# Shaping a nanobody against a HigA antitoxin

Our target was a HigA family addiction module antitoxin from Enterobacteriaceae, or possibly one domain of it. The site was mostly helical and rich in nonpolar side chains, with a few loops alongside.

The target sequence: MTQTDLATHTGWTRKHVIQLCRARVPVTVDSAFILAAATRTDPEYWLGLQSAVDLWDAEYDEALRSRLGQVRPLAA

We began with this 126-residue nanobody: QVQLVESGGGLVQPGGSLRLSCAASGSSSHRYLYGWYRQAPGKQRELVAHILGDAVTNYADSVKGRFTISRDNAKNTVYLQMNSLKPEDTAVYYCNEERLTGVLSVLFGDEDEQSWGQGTQVTVSS

Modelled complex:
């Protein structure tokens, strides 16, 4: 499958497909459903991959780590 | 340059179990996607399971509930636990590592961003 094939089957522009491939834009809920339909997979798979990439990047985000140091848990 | 070495294949009766191992050397990035693929004679290589990090997994429908992919980060080793094996599971199983540059890398993979093992044979025969 090529990037052009994906664009044809999803109705996305080739530019949008390239932006998704380069991670310039995230896979959103709408995109996850479209990808699932085009690939005969579940939208949860695509959202799970996006979430895992985001969480991994966040673990190494120093600004976020500093901000989290100021967060207090809610009372149980 | 990562190297992948599969092991654990063999001959087993239907209903049996095997655990495949894939030792990866030279890789330390948390953005790597590990996968098990299989290829039966005369068929195209197909995805069996993916794992991203040690938690996010996806399985082919044909193996859901029977196969479990996992990763031991300390040993840099990926496992495929195969239970309730069927003759249809007979194939050469390949370990794959791909550096994810984005979620869609699972579809388009850059061959320069992927590494493949040489494969391990799994035969399920009555």
């Amino acid at each position: 499958m090529t990037q052009t094939d994906l664009a044809t089957h999803t109705g996305w522009t080739r530019k949008h497909v390239i932006q998704l491939c380069r991670a310039r834009v995230p896979v959103t809920v709408d995109s996850a459903f479209i990808l699932a339909a085009a690939t005969r997979t579940d939208p949860e798979y695509w959202l799970g991959l996006q979430s895992a990439v985001d969480l991994w990047d966040a673990e190494y985000d120093e600004a976020l780590r500093s901000r989290l140091g100021q967060v207090r848990p809610l009372a149980a | 340059q990562v190297q992948l070495v599969e092991s654990g294949g063999g001959l087993v009766q239907p209903g049996g179990s095997l655990r495949l191992s894939c030792a990866a050397s030279g890789s330390s990035s948390h953005r790597y996607l590990y996968g098990w693929y299989r290829q039966a004679p005369g068929k195209q290589r197909e995805l069996v399971a993916h794992i991203l990090g040690d938690a996010v997994t996806n399985y082919a429908d044909s193996v859901k509930g029977r196969f479990t992919i996992s990763r031991d980060n300390a040993k840099n080793t990926v496992y495929l636990q195969m239970n309730s094996l069927k003759p249809e599971d007979t194939a050469v199983y390949y370990c794959n590592e791909e550096r994810l540059t984005g979620v869609l890398s699972v579809l388009f993979g850059d061959e320069d961003e992927q590494s493949w093992g040489q494969g391990t044979q799994v035969t399920v025969s009555s």

Residues are numbered sequentially along each chain, without an antibody numbering scheme. All the structures and binding effects you will meet came from a prediction model, and none was measured at the bench.

At the outset, the binder's CDR1 lay against target W56 and Y60, and CDR2 against Y45, L49 and A52. CDR3 spread its hydrophobic residues from target M1 and C21 across to W46 and Q50. Each candidate was built on, and compared with, the best design so far, which I'll call the template.

## 1. G53V and F108S

We start with two changes to the binder. G53, in CDR2, had no lasting hold on the target, while F108, in CDR3, rested against target M1, T2, Q3, L6 and C21.

The predicted effect was negative. Neither new residue made a steady contact. Losing the ring probably left that patch uncovered, although valine may also have strained CDR2.

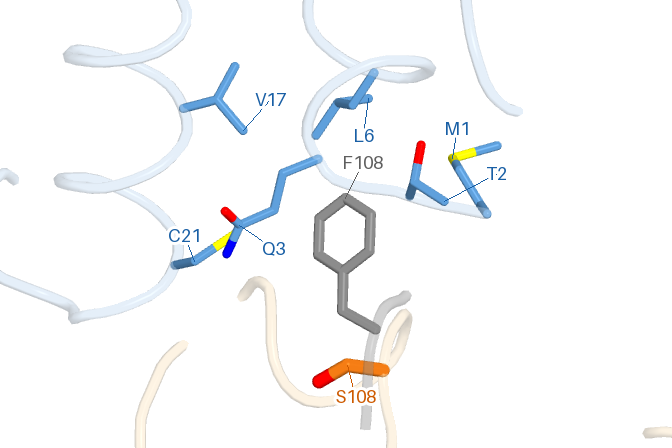
F108S near target M1, Q3, L6 and C21, with the old side chain in gray, the new one in orange and target residues in blue. Dashes in these pictures mark polar contacts in a single prediction; the text goes by what most predictions agree on, which may be fewer bonds.

## 2. L52F and G102S

In CDR2, L52 lay on target L49 and A52. In CDR3, G102 only grazed target A23.

Here the predicted effect was positive, and this became the template. F52 met target G48 and A52, while S102 settled against C21 and hydrogen-bonded to the backbone of L20 and C21. Binder L104 lost target L35. A small polar residue anchoring the loop is an attractive explanation, but the ring arrived with it.

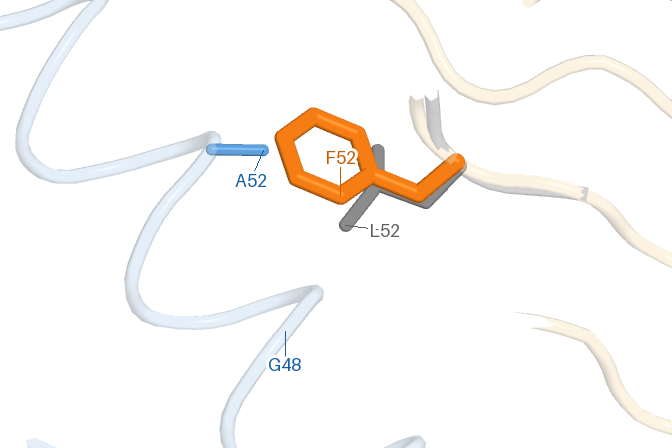
L52F beside target G48 and A52, with the old binder laid onto the new pose.

## 3. L33G and N58F

Binder L33, at the end of CDR1, leaned on target L49, and N58, in CDR2, on target T41 and Y45.

This pair had a negative predicted effect. G33 fell out of contact and F58 kept only Y45, though binder L104 regained target L35. Glycine may have left a gap, or the ring may have fitted less well than asparagine.

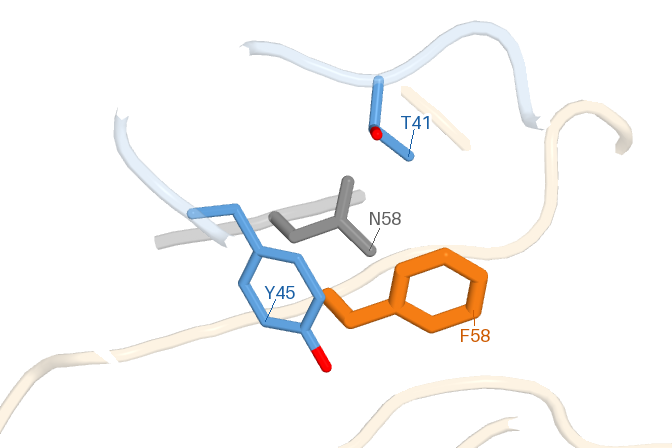
N58F with target T41 and Y45.

## 4. S102V and F108Q

Both changes fell in CDR3, where S102 bonded to the backbone of target L20 and C21, and F108 covered the patch around M1 and L6.

The predicted effect was strongly negative. The model could not place the binder with confidence, so we have no new contacts to read. Valine lacks a hydroxyl and glutamine is polar, so two anchors may have gone at once.

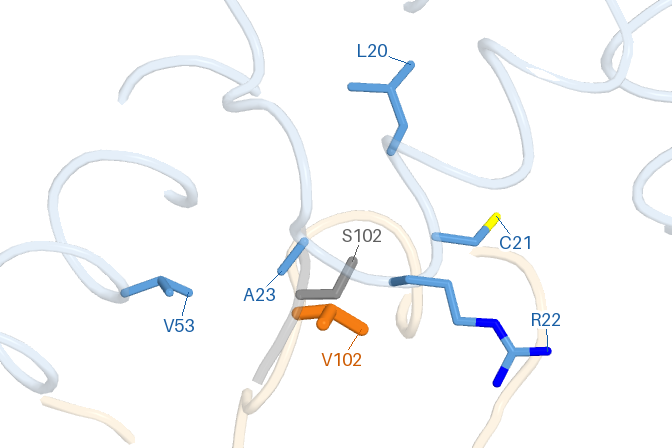
S102V with target L20, C21, R22, A23 and V53.

## 5. T57I and V106P

T57, in CDR2, just brushed target Y45. V106, in CDR3, sat against target W46 and L49.

We got a positive predicted effect and carried both changes forward. I57 still only brushed Y45, and P106 lightly touched Y45 and L49. Binder H30 picked up target W56, but L100 lost target L49 and V103 lost W46. Those contacts hardly explain the gain. Perhaps proline, which restricts the backbone, held the loop in a useful shape.

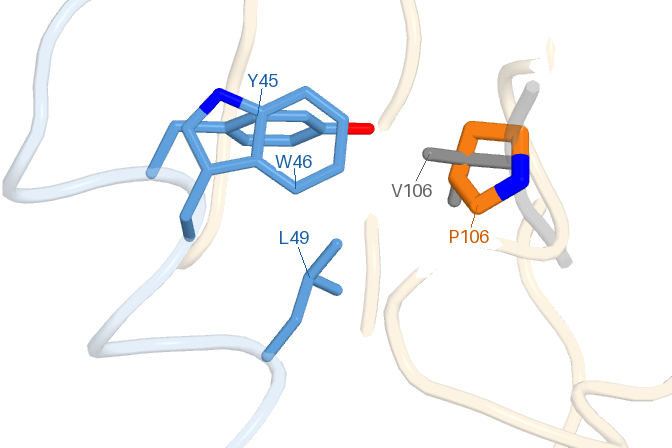
V106P among target Y45, W46 and L49.

## 6. F52L and S102T

In this template, binder F52 lay on target L49 and A52, and S102 bonded to the backbone of target C21.

The predicted effect was essentially neutral, so the template stayed. L52 kept both partners and reached W56, while T102 merely skimmed L20, C21 and A23. Binder R31 traded a salt bridge with target D57 for a hydrogen bond to Y60. Either the serine's bond was dispensable or other contacts made up for it.

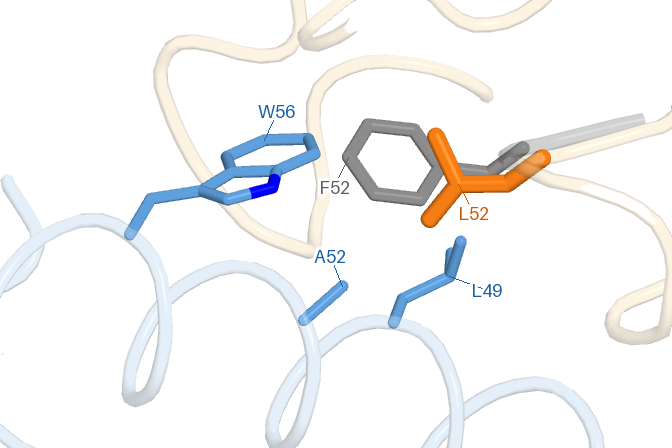
F52L with target L49, A52 and W56.

## 7. I57T and V103F

This candidate restored threonine at binder position 57, on the fringe of target Y45. It also enlarged V103, which nestled among target V27, L49 and Q50.

The result was a large negative predicted effect. T57 remained on the fringe, while F103 kept V27 and Q50 but exchanged L49 for A23. The ring was probably too bulky here, though the reversal at 57 may have contributed.

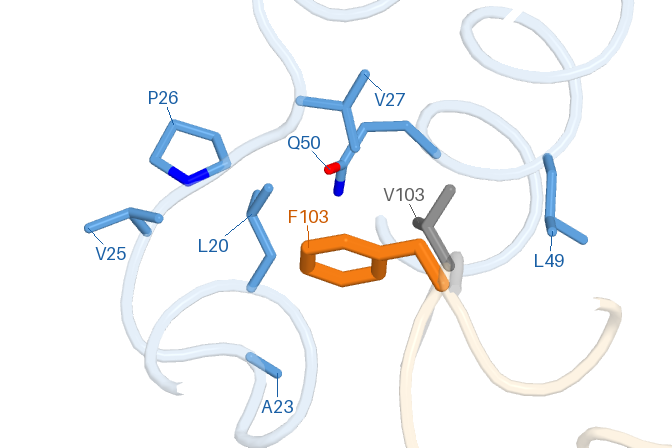
V103F near target A23, V27, L49 and Q50.

## 8. R31Y and F108T

R31, in CDR1, lay along target W56 and formed a salt bridge with D57. F108 still covered the target's N-terminal residues and C21.

Together, the changes had a negative predicted effect. Y31 kept W56 without the salt bridge, and T108 reached only C21. As with serine earlier, a small polar residue seemed a poor substitute for the ring.

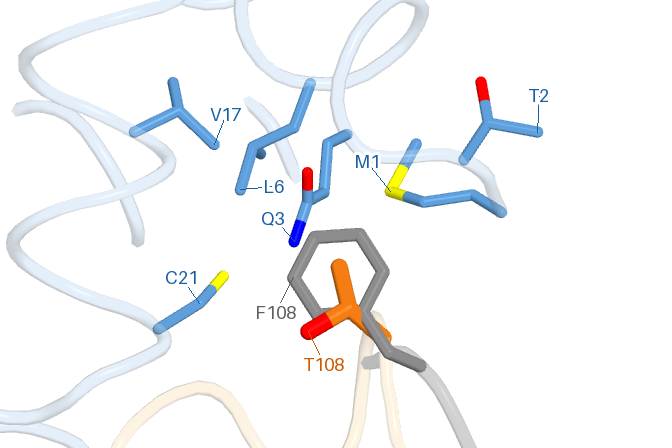
F108T with target M1, T2, Q3, L6, V17 and C21.

## 9. S29D and L33S

Now consider two CDR1 positions. S29 had no stable contact, and L33 only grazed target Y45.

The predicted effect came out negative. Neither replacement engaged the target, and binder V103 regained target W46, so the contacts tell us little. Leucine may have supported the neighbouring loops, or the added charge may have been unwelcome.

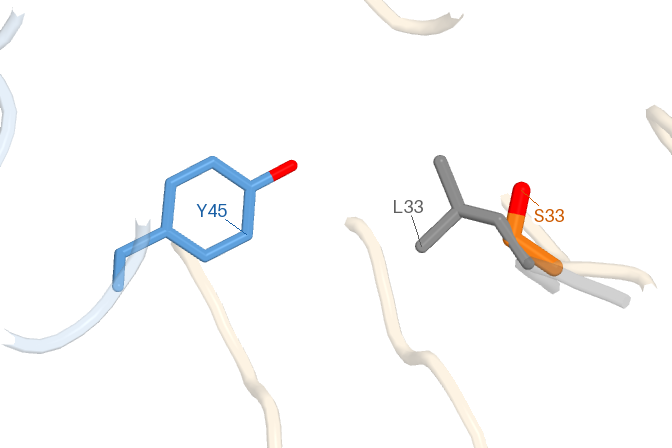
L33S beside target Y45.

## 10. R31P and V103P

Two prolines went in. One replaced binder R31, the partner of target W56 and D57, and the other replaced V103, which met target V27, L49 and Q50.

With a positive predicted effect, this candidate took over as the template. P31 held W56 despite losing the salt bridge, and P103 kept valine's partners and added V53. Binder L100, S102 and P106 gained target L49, A23 and W46 respectively, while L107 lost L6. Compact, rigid residues may have seated the loops better, though we cannot divide the credit.

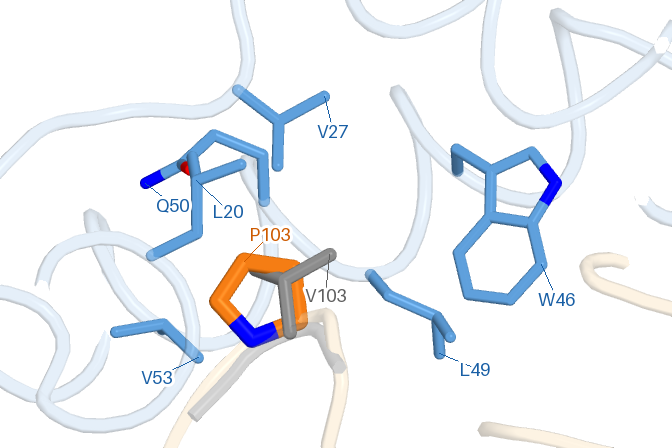
V103P with target V27, L49, Q50 and V53.

## 11. L33V and F52V

Binder L33 lightly touched target Y45 and L49, while F52 rested on L49 and A52.

For these valines, the predicted effect was negative. V33 pressed against L49, but V52 kept only A52. Binder H30, V56 and P106 also lost contacts, against gains by P31 and S102. Valine was plausibly too short at 52 to span the helix surface.

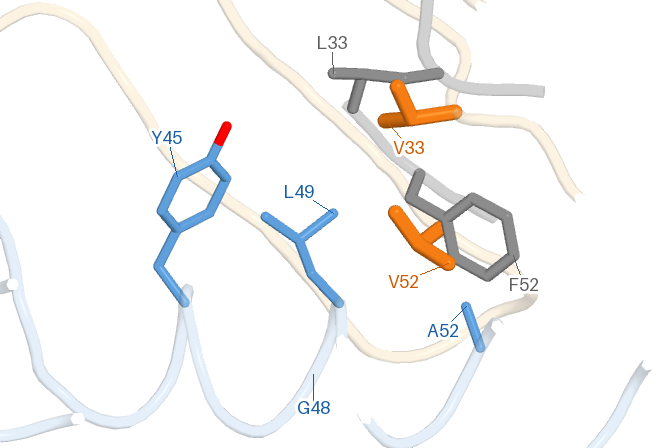
F52V and L33V with target Y45, G48, L49 and A52.

## 12. Y32V and F52L

Y32, in CDR1, made no consistent contact with the target. Binder F52 again started on target L49 and A52.

The predicted effect was negligible, and we kept the template. V32 stayed out of contact, while L52 preserved both partners. This second neutral result with leucine suggested that position 52 needed adequate hydrophobic reach more than an aromatic ring as such.

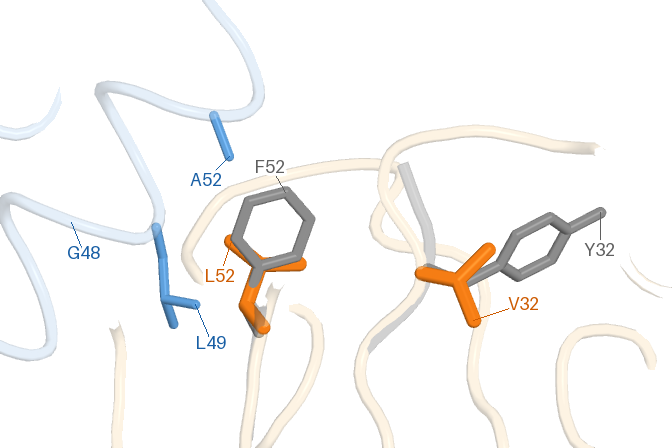
F52L and Y32V, shown with target G48, L49 and A52.

## 13. S29P and F52Y

By now, binder S29 skimmed target W56 and Y60. The other change added a hydroxyl to F52, over target L49 and A52.

This time the predicted effect was positive, giving us a new template. P29 only brushed W56, Y52 kept the same partners, and binder L100 lost target V53. No new contact accounted for the improvement, though a stiffer CDR1 is one possibility.

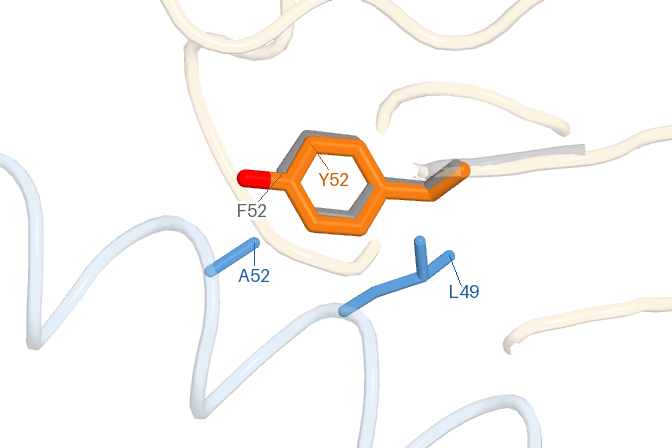
F52Y over target L49 and A52.

## 14. P31I and L104Y

Binder P31 sat against target W56, and L104, in CDR3, against target L20 and C21.

The predicted effect proved negative. Yet I31 added A52 and V53, and Y104 met L20, V25, V27 and L35, hydrogen-bonding to the backbone from V25 to V27. Meanwhile, binder positions 102 and 104 both lost target C21, and Y52 lost L49. The new contacts apparently came at the expense of more useful ones.

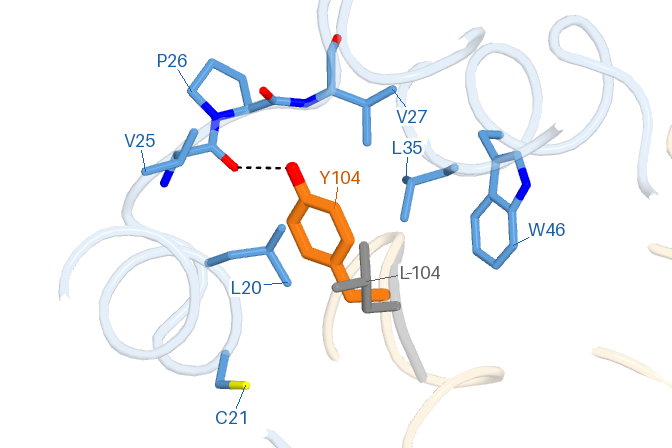
L104Y near target L20, C21, V25, P26, V27 and L35.

## 15. L104P and F108L

These changes met the target around C21, which binder L104 touched along with L20, and F108 along with M1, T2, Q3 and L6.

Their predicted effect was sharply negative. P104 moved to V27, W46, L49 and Q50, binder P103 took up target L20, and L108 kept only C21. Binder S102 and K64 lost their hydrogen bonds to the target backbone. CDR3 appeared to have slipped out of register, and even a hydrophobic leucine did not reproduce the ring's coverage.

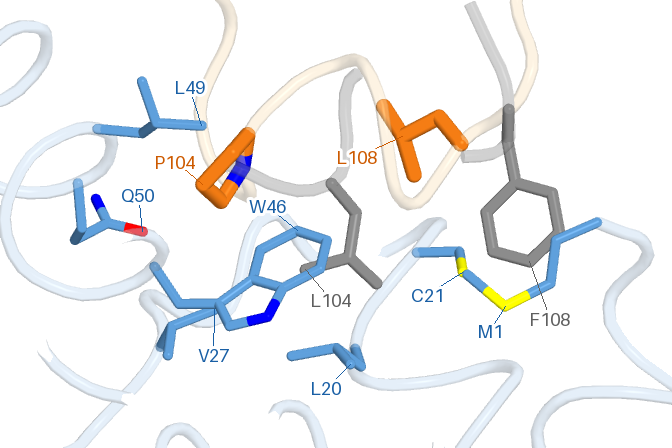
L104P and F108L with target M1, L20, C21, V27, W46, L49 and Q50.

## 16. Y52S and L107M

Binder Y52 covered target L49 and A52, while L107, in CDR3, lay among target M1, T39 and W46.

A strongly negative predicted effect followed. S52 barely reached A52, and M107 swapped M1 for Y45. Binder V56 also came away from target Y45, G48 and L49. Removing the large side chain probably unsettled CDR2, although methionine may share the blame.

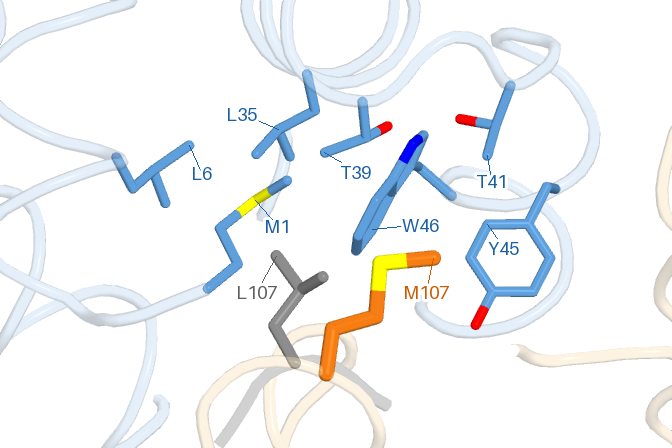
L107M near target M1, T39, Y45 and W46.

## 17. L33P and V56T

Binder L33 made glancing contact with target Y45 and L49. V56, in CDR2, fitted against target Y45, G48 and L49.

The predicted effect was heavily negative, and no reliable binding arrangement emerged. Proline may have distorted the strand leaving CDR1, while threonine would have brought a hydroxyl to a largely nonpolar surface.

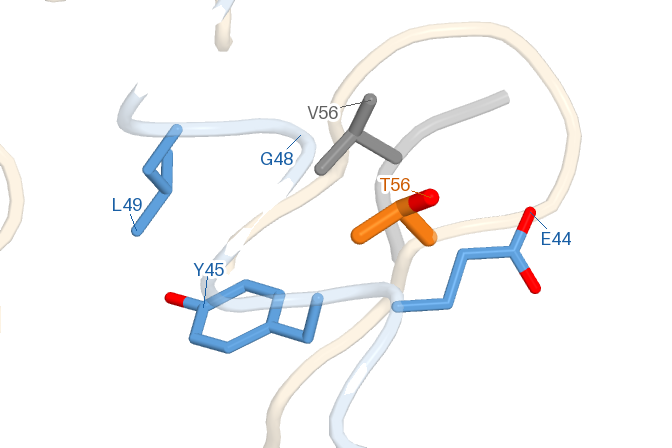
V56T with target E44, Y45, G48 and L49.

## What the predictions favored

The best design overall was candidate 13: QVQLVESGGGLVQPGGSLRLSCAASGSSPHPYLYGWYRQAPGKQRELVAHIYGDAVINYADSVKGRFTISRDNAKNTVYLQMNSLKPEDTAVYYCNEERLTSPLSPLFGDEDEQSWGQGTQVTVSS

It carried S29P, R31P, L52Y, T57I, G102S, V103P and V106P. Its modelled interface was confident, and its predicted binding was far better than that of the start.

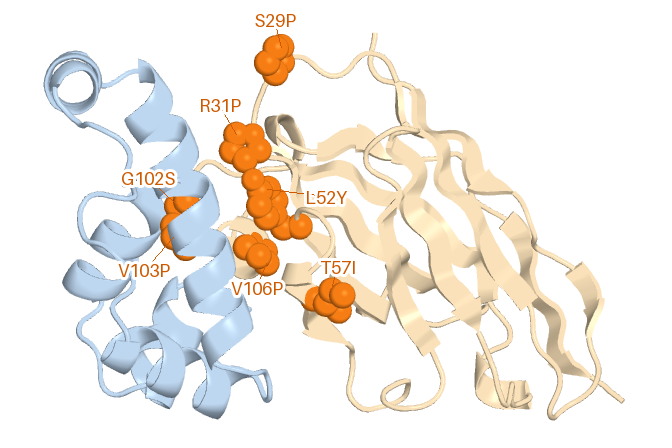
The final complex, with the target in pale blue, the binder in pale orange and side chains that differ from the start as orange spheres.

So what did this target want? Because changes came in pairs, these lessons are inferences. The predictions favored a hydrophobic CDR3, with F108 over target M1, L6 and C21, L104 on L20 and C21, and L107 against T39 and W46. Compact prolines suited binder positions 103 and 106, near target L49, and a small hydroxyl-bearing residue suited 102, beside the C21 backbone.

In CDR2, they favored tyrosine, phenylalanine or leucine at 52 over target L49 and A52, with V56, H50 and N58 around target Y45. In CDR1, H30 and P31 met target W56. Framework D61 and K64 added polar contacts with target R40, though neither was varied.

The predictions argued against shrinking binder positions 52 or 108, putting aromatic rings at 103 or 104, and replacing L33. Proline appeared helpful at several loop positions, but candidates with it at 33 or 104 fared badly. Above all, they favored keeping the existing hydrophobic anchors seated, even when disturbing them offered new contacts.